# Fitting a nanobody to a Sphingomonas GFA family protein

This site on a GFA family protein from Sphingomonas asks a binder to cover a hydrophobic patch while accommodating a charged rim. The target's patch includes Cys25, Cys27, Leu64, Phe66 and Trp78. Around it lie acidic Asp61, Glu87 and Asp118 and basic Lys96 and Arg115.

Target sequence: MTGGSCHCGTVRFTVPAPPVEVTECHCSICTKLGSLCCYYPPDQFAITQGEAELSIYQWGDRLLDFRFCSRCSAMIGWRIHPGLEEECYPGRVGAKVGVNARLIDGIDARTLPRRVIDGPPD

Starting nanobody: EVQLLESGGGLVQPGGSLRLSCAASGRTDFIYYIGWFRQAPGKGREFVATIGWKRGKTYYGDSVKGRFTISRDNSKNTAYLQMNSLRAEDTAVYYCAALFIGFLSYDDEDDYNYWGQGTQVTVSS

The two are predicted to dock like this:
């Protein structure tokens, strides 16, 4: 298990292992956030501390909840908005959450191999 | 939910051309990519091409670069795959697929949310 946190320590999470690759998304949201994304199955990502302290941001089609620490504003990741999982992943097969790899302990996400995508339109 | 309907498959000689169509209906407002995957007998699905539904950027698998062109007509909610210089190894069932979450990998079949039933392309002399 590998840990991660926001800057102030209020929100903590675990993932099974650090990523070996990150995705740099060039959509307007991710460009302004500066995030480097990696992906895990939803059942392998856990908020271990501070879940009640998360703020939610939605944009566009409102499929995803972007989740932030409400205290320090660090972007934790995204998930499918609750109630939309079956529409996006019938039978829940292949579902993923996005995690900001910059917050994962023990790695420097900037040095990992990087895939660039355009991401969602505004 | 989204429904995808492929058409345009068939039998063609080596060096020939085909154009596949994928008509999308339903919640097309959720679509970020429409793409094509193919599956030859006894093999796994292989990424062929995908196009960004709103911005039109295209991506191709290495085995088809320079021979296949993906395009779209948003007024008809339809993506097209123009396949030129066809070879025997292009023989496969071609599946149209839609990806709703543009933060995921456009070339990973497991990330695509909805799939068509497939159309057979056969390249033989």
């Amino acid at each position: 298990m590998t840990g991660g946190s926001c800057h102030c320590g209020t929100v903590r999470f675990t993932v099974p292992a650090p990523p070996v690759e990150v995705t740099e998304c060039h959509c307007s949201i991710c460009t302004k956030l500066g995030s480097l994304c990696c992906y895990y199955p939803p059942d392998q990502f856990a908020i271990t501390q501070g879940e009640a302290e998360l703020s939610i941001y939605q944009w566009g089609d409102r499929l995803l909840d972007f989740r932030f620490c409400s205290r320090c504003s660090a972007m934790i990741g995204w998930r499918i908005h609750p109630g939309l999982e079956e529409e996006c992943y019938p039978g829940r097969v292949g579902a993923k959450v996005g995690v900001n790899a910059r917050l994962i302990d023990g790695i420097d996400a900037r040095t990992l191999p990087r895939r660039v995508i355009d991401g969602p339109p505004d | 939910e989204v429904q995808l309907l492929e058409s345009g498959g068939g039998l063609v000689q080596p060096g020939g051309s085909l154009r596949l169509s994928c008509a999308a209906s339903g919640r097309t407002d959720f679509i970020y990519y429409i793409g094509w995957f193919r599956q030859a007998p006894g093999k796994g699905r292989e990424f062929v091409a995908t196009i960004g539904w709103k911005r039109g950027k295209t991506y191709y698998g290495d085995s088809v670069k320079g021979r296949f062109t993906i395009s779209r007509d948003n007024s008809k909610n339809t993506a097209y795959l123009q396949m030129n210089s066809l070879r025997a190894e292009d023989t496969a069932v071609y599946y149209c697929a839609a990806l709703f979450i543009g933060f995921l990998s456009y070339d990973d079949e497991d990330d695509y949310n909805y799939w068509g039933q497939g159309t057979q392309v056969t390249v033989s002399s």

Numbering runs sequentially along each chain, without an antibody scheme, and every change is made in the binder. The structures and binding effects here all come from computation, and none is measured. The starting design is the first lead, with CDR3 over the patch and CDR1 and CDR2 along the rim.

## Candidate 1: F100Y

Binding after F100Y is predicted to be about the same. In CDR3, Phe100 rests against target Cys88, whereas Tyr100 leans on Glu87. The binder's Arg55 gains a hydrogen bond and its Glu1 loses one, so contacts seem merely to be traded. Phe100 stays.

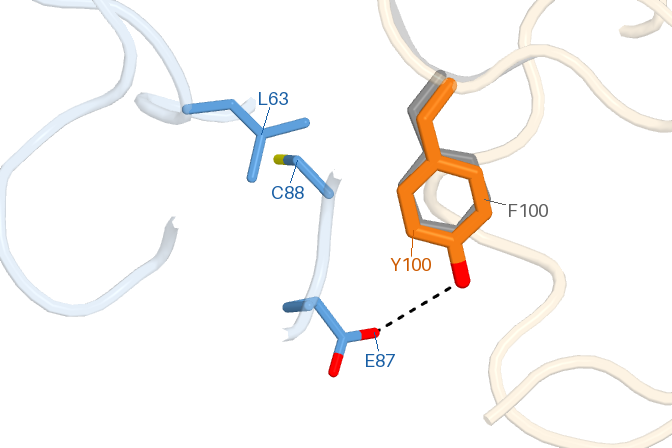
F100Y is shown near target Leu63, Glu87 and Cys88, with the old side chain gray, the new one orange and target residues blue. The close-ups each come from a single predicted structure, whose polar contacts are dashed; the description keeps to bonds found in a majority of the models.

## Candidate 2: I101L/F103Y

Relative to the current lead, I101L/F103Y is expected to bind about equally well. Tyr103 keeps all the contacts of Phe103 in the hydrophobic patch, including the backbone hydrogen bond to target Tyr39. Leu101 gives up target Leu64 and Trp78 but reaches Leu63. Both changes preserve a largely nonpolar surface, which may explain the tolerance. Neither is kept.

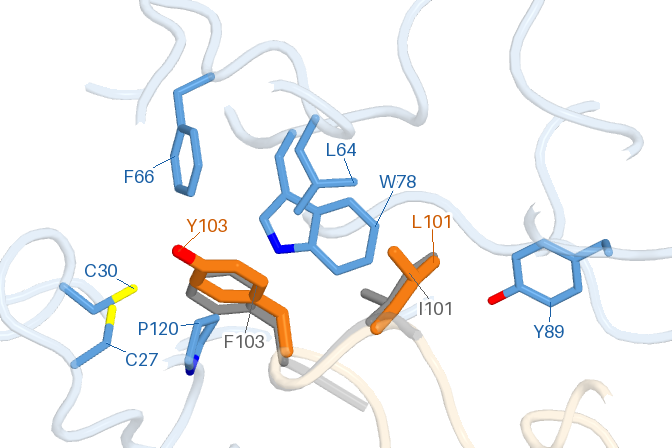
I101L/F103Y is shown with target Cys27, Leu64, Phe66, Trp78 and Tyr89.

## Candidate 3: R27N/F103R

I'd call R27N/F103R a predicted loss for binding. The model cannot place this binder reliably, so its contacts are unknown. Arg27 in CDR1 only grazes target Glu87 in the lead, while Phe103 occupies the patch. Putting a charge among those nonpolar groups is a plausible cost, though the two changes cannot be separated. Both are dropped.

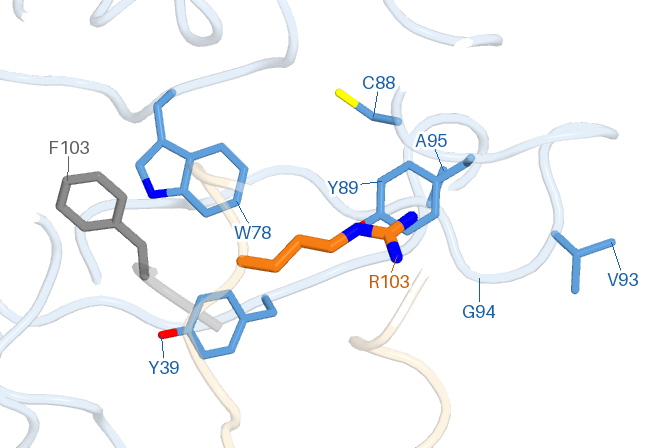
F103R, overlaid on the earlier design's pose, is shown with target Tyr39, Trp78, Cys88 and Tyr89.

## Candidate 4: F103I

From what the model says, F103I likely has little effect on binding. Ile103 retains target Cys25, Leu64 and Trp78 and the backbone bond to Tyr39, but no longer reaches Cys27, Cys30, Phe66 or Pro120. An aromatic ring is apparently dispensable here if a sizeable hydrophobic group replaces it. The lead is unchanged.

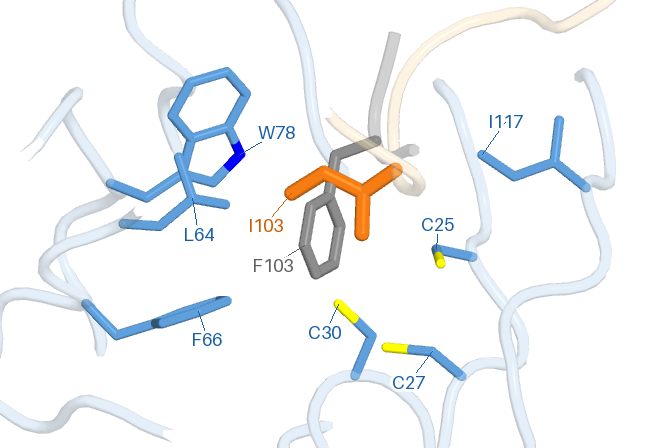
F103I is shown with target Cys25, Cys27, Leu64, Phe66 and Trp78.

## Candidate 5: R27L/F103V

The R27L/F103V pair compromises predicted affinity, and no dependable binding geometry emerges. Valine is a carbon smaller than the tolerated isoleucine and may fill too little of the patch. However, the binder also loses Arg27 beside target Glu87, as in candidate 3, so either position could be responsible. Neither change is kept.

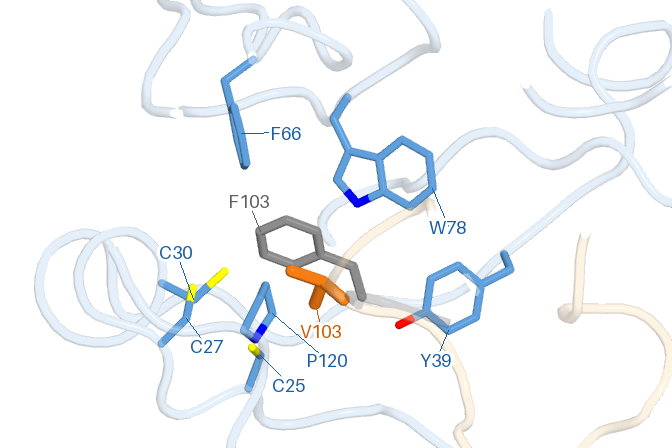
F103V is shown with target Cys25, Cys27, Tyr39, Phe66 and Trp78.

## Candidate 6: S105P/D110E

The binder with S105P/D110E is a stronger predicted hit than the current lead. Ser105 hydrogen-bonds to target Arg115, whereas Pro105 lies against both Tyr39 and Arg115. Proline offers a nonpolar ring and may also stiffen CDR3. Position 110 touches the target only lightly with either acid, and binder Arg55 gains a hydrogen bond to the backbone of target Pro120. The credit cannot be divided, and both changes enter the lead.

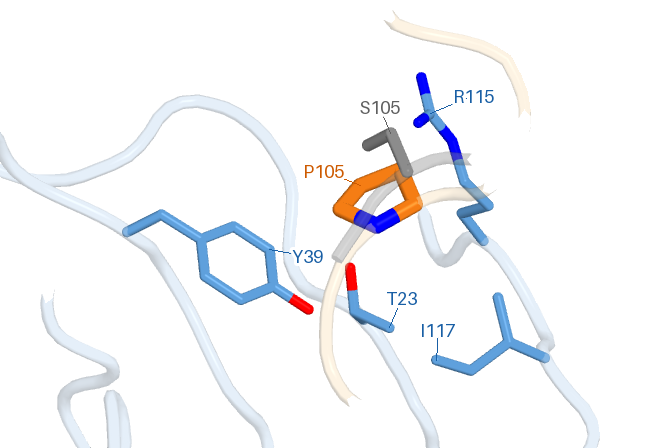
S105P is shown with target Thr23, Tyr39, Arg115 and Ile117.

## Candidate 7: K57S/N113S

Binding after K57S/N113S is predicted to be stronger. In the current lead, Lys57 of CDR2 hardly meets target Asp118, while the shorter Ser57 hydrogen-bonds to it. Ser113 keeps the bond that Asn113 makes to the backbone of target Cys88, with less side-chain contact. A well-placed hydroxyl may serve better than a mobile charge, although neither change is tested alone. Both carry forward, despite a lost salt bridge between binder Arg27 and target Glu87.

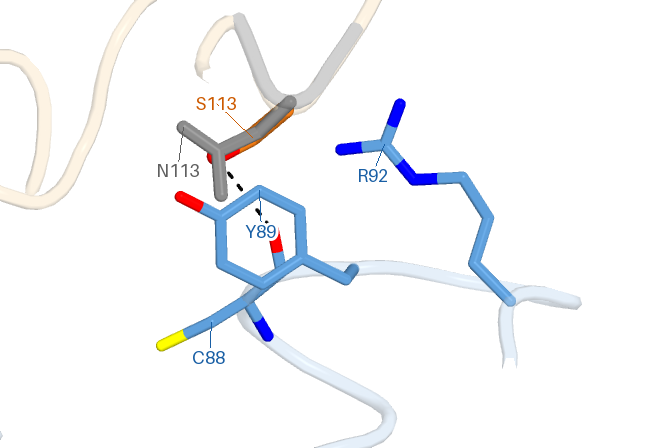
N113S is shown with target Cys88, Tyr89 and Arg92.

## Candidate 8: G102N/Y112K

Relative to the current lead, G102N/Y112K is expected to bind far worse, and its placement is uncertain. In the lead, Gly102 skims target Ile117, Gly119 and Pro120, and Tyr112 makes a backbone hydrogen bond to target Arg92. Asparagine may crowd the loop or disfavor a shape that glycine allows, while lysine could bring positive charge near that arginine. Both are dropped.

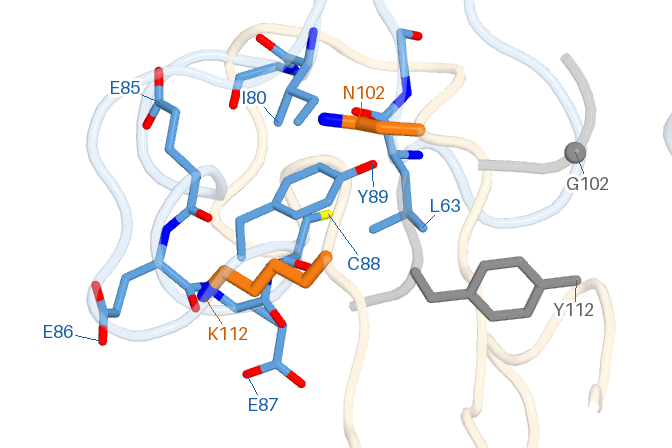
G102N/Y112K, overlaid on the earlier design's pose, is shown with target Leu63, Leu64, Ile80, Glu87 and Tyr89.

## Candidate 9: F30A/P105S

I'd call F30A/P105S a setback for predicted binding. Phe30 in CDR1 covers target Asp61, Leu63 and Glu87, whereas Ala30 makes no lasting contact. Restoring Ser105 reduces the packing against target Tyr39 to a light touch. Both changes remove nonpolar surface from the interface, which probably accounts for the decline. Phe30 and Pro105 stay.

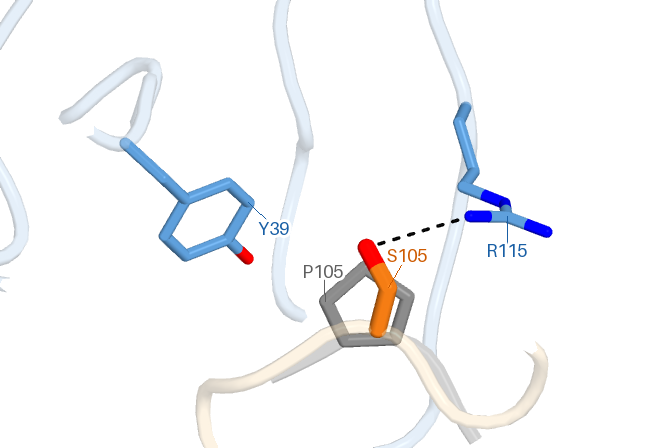
P105S is shown with target Tyr39 and Arg115.

## Candidate 10: F103H/D111N

From what the model says, F103H/D111N likely leaves binding about where it is. His103 keeps the phenylalanine's contacts except for target Cys30, so a smaller, more polar ring fits. Asn111 replaces a salt bridge to target Lys96 with a hydrogen bond and retains its backbone bond to target Tyr89. A neutral partner for that lysine seems adequate here. The lead stands.

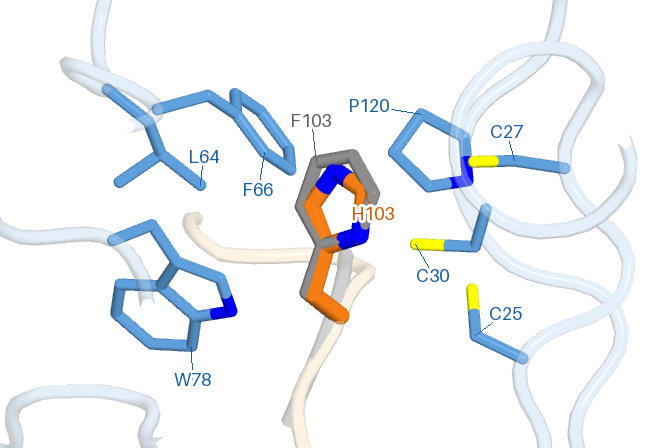
F103H is shown with target Cys25, Cys27, Cys30, Phe66 and Trp78.

## Candidate 11: G102L/D111P

The G102L/D111P pair severely compromises predicted affinity. Leu102 gains contact with target Cys27 and Pro120, but binder Phe103 loses Pro120, Tyr32 loses Pro121 and Ser57 loses its bond to Asp118. Pro111 also gives up target Lys96. Both attempts to enlarge Gly102 fare badly, suggesting that a side chain there displaces its neighbors, though each comes with a second change. Neither change is kept.

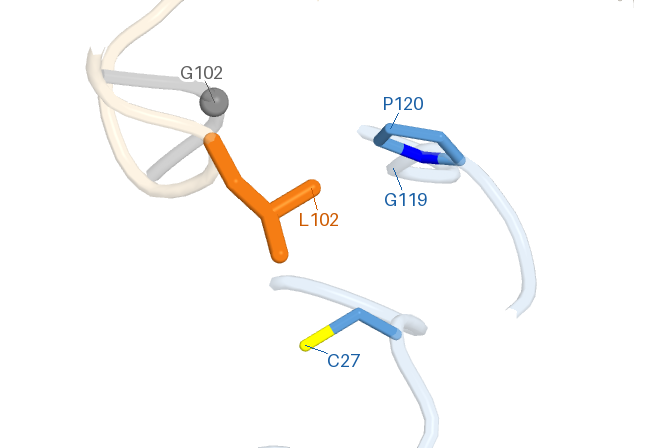
G102L is shown with target Cys27, Gly119 and Pro120.

## Candidate 12: E110D

The binder with E110D is predicted to be a hit comparable to the current lead. By now Glu110 forms a salt bridge with target Lys96 and a backbone bond to Arg92, and the shorter Asp110 loses both at no clear cost. This points to Pro105 as the likelier source of the gain in candidate 6, although the background differs. Glu110 stays.

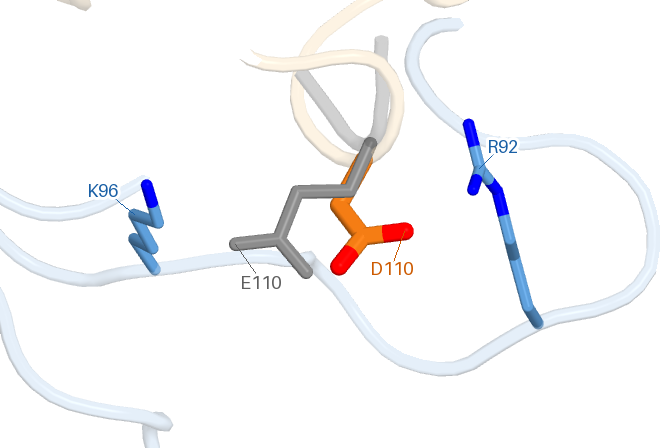
E110D is shown with target Arg92 and Lys96.

## Candidate 13: R27H/I101V

Binding after R27H/I101V is predicted to be weaker. His27 forms a hydrogen bond to target Glu87, which Arg27 only brushes. Val101 keeps target Leu64 and Trp78 and exchanges Leu63 for Tyr89. These contacts do not readily explain the loss, which could reflect less hydrophobic bulk at 101 or less positive charge at 27. Both changes are dropped.

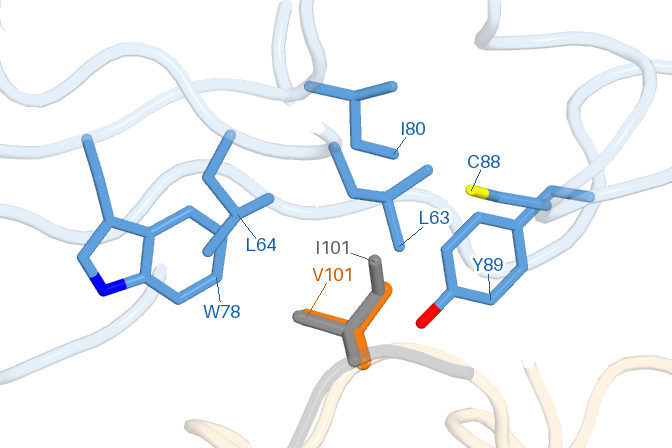
I101V is shown with target Leu63, Leu64, Trp78 and Tyr89.

## Candidate 14: Y32R/S113I

Relative to the current lead, Y32R/S113I is expected to bind worse. Tyr32 in CDR1 both hydrogen-bonds to target Asp61 and lies against Pro120 and Pro121. Arg32 forms a salt bridge with Asp61 but abandons the prolines. Ile113 adds nonpolar contact with target Cys88 and Tyr89 while losing the bond to the Cys88 backbone. The new interactions apparently fail to repay the old, and the lead is unchanged.

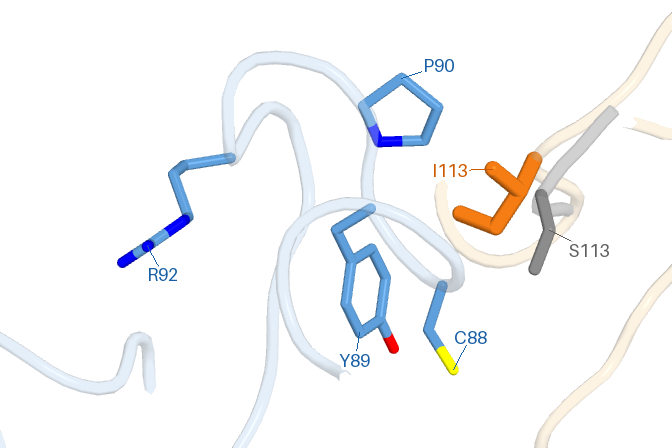
S113I is shown with target Cys88, Tyr89, Pro90 and Arg92.

## Candidate 15: F100W/F103H

I'd call F100W/F103H a predicted win for binding. Phe100 touches target Leu63 and Cys88, while the broader Trp100 spans Glu87 and Cys88. His103 loses target Cys25 and Cys30 but holds the rest of the patch. Binder Ile101 gains target Cys88 and Tyr89, and Arg27 regains its salt bridge to Glu87. Since His103 brings no gain in candidate 10, tryptophan is the likelier contributor, though it is never tested alone. Both enter the lead.

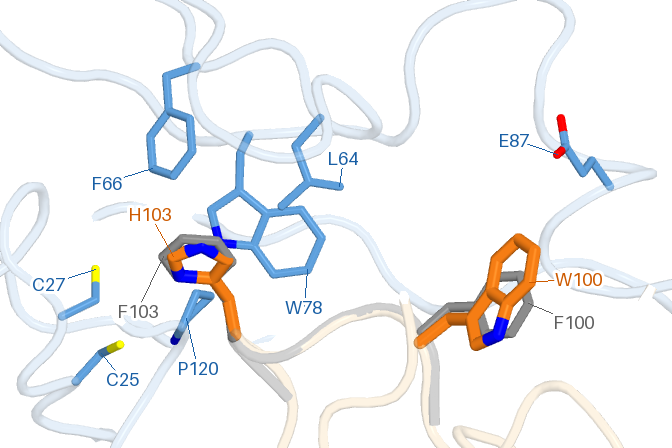
F100W/F103H is shown with target Cys27, Leu64, Phe66, Trp78 and Glu87.

## Candidate 16: G52N

From what the model says, G52N likely makes little difference to binding. Gly52 in CDR2 has no persistent contact, whereas Asn52 hydrogen-bonds to target Asp118 and the Gly119 backbone. Binder Tyr33 also bonds to Asp118. The new bonds may only repay the cost of stripping water from these polar groups. Gly52 stays.

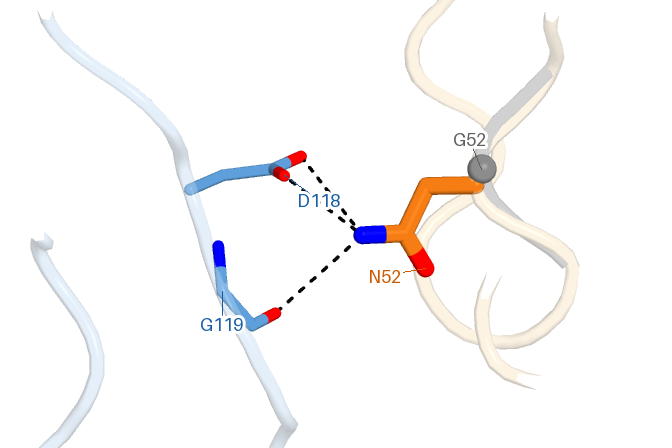
G52N is shown with target Asp118 and Gly119.

## Candidate 17: D108R/Y112S

The D108R/Y112S pair spares predicted affinity. Asp108 pairs with target Lys96, while Arg108 sits near the like-charged target Arg115. That looks unfavorable, and the contacts do not fully explain the tolerance, although binder Glu110 regains a backbone bond to target Arg92. Ser112 preserves its own backbone bond to Arg92, which evidently needs no aromatic ring. Neither change is kept.

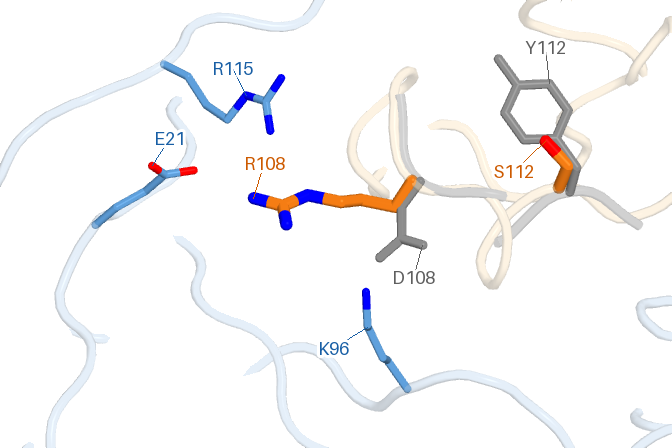
D108R/Y112S is shown with target Glu21, Lys96 and Arg115.

## Candidate 18: R55G

The binder with R55G is a stronger predicted hit than the current lead. Arg55 in CDR2 hydrogen-bonds to the target backbone from Asp118 to Pro120 and touches Pro121, while Gly55 makes no sustained contact. Meanwhile, binder Tyr33 and the Ser57 backbone gain hydrogen bonds to Asp118. Removing the long side chain may let the loop settle more favorably around that aspartate. The change is kept.

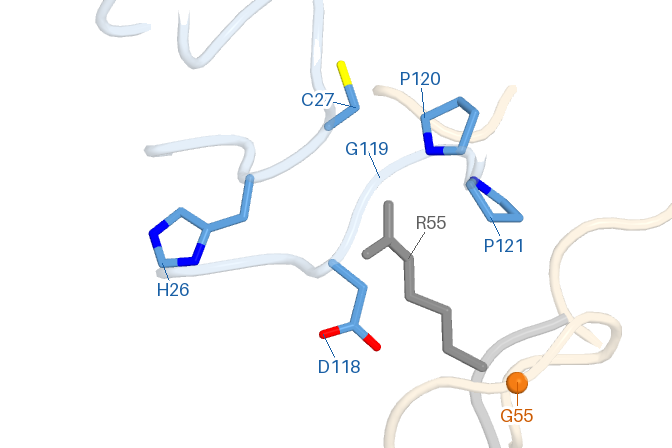
R55G is shown with target Asp118, Gly119, Pro120 and Pro121.

## What this target wants

Candidate 18 is the best design overall, carrying R55G/K57S/F100W/F103H/S105P/D110E/N113S. It is predicted to bind far better than the start, with a confidently modelled interface.

Final nanobody: EVQLLESGGGLVQPGGSLRLSCAASGRTDFIYYIGWFRQAPGKGREFVATIGWKGGSTYYGDSVKGRFTISRDNSKNTAYLQMNSLRAEDTAVYYCAALWIGHLPYDDEEDYSYWGQGTQVTVSS

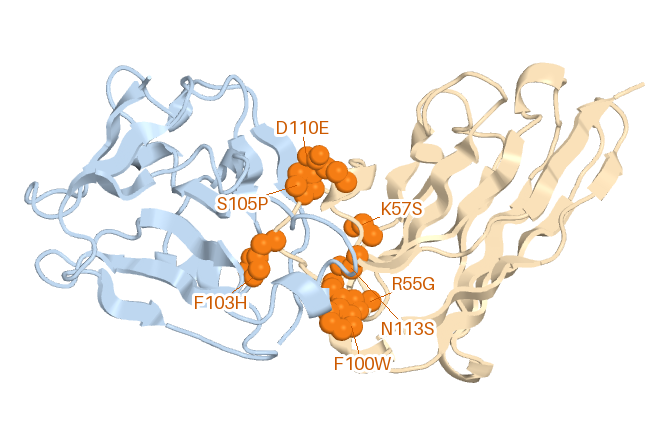
The final complex is shown with the target pale blue, the binder pale orange and side chains that differ from the start as orange spheres.

The predictions favor a CDR3 that covers the hydrophobic patch with Trp100, isoleucine or leucine at 101, Gly102, a sizeable uncharged residue at 103, Leu104 and Pro105. Phenylalanine, tyrosine, histidine and isoleucine all fit at 103. In CDR1, they favor keeping Phe30 against target Leu63, Tyr32 between target Asp61 and the Pro120–Pro121 pair, and Arg27 near target Glu87.

At the rim, the favored arrangement has Gly55 in CDR2, hydroxyls from Tyr33 and Ser57 meeting target Asp118, and Ser113 bonding to the target's Cys88 backbone. Binder acids face target Lys96 and Arg115, but the individual salt bridges from positions 108, 110 and 111 appear dispensable.

The predictions argue against enlarging Gly102, putting arginine or valine at 103, shrinking Ile101, and replacing Arg27, Phe30 or Tyr32. Proline at 111, lysine at 112 and isoleucine at 113 are also suspect. All these warnings come from paired changes, so each is provisional. Extra polar contacts alone are a poor guide at this site: Asn52 adds them without benefit, while removing those of Arg55 improves predicted binding.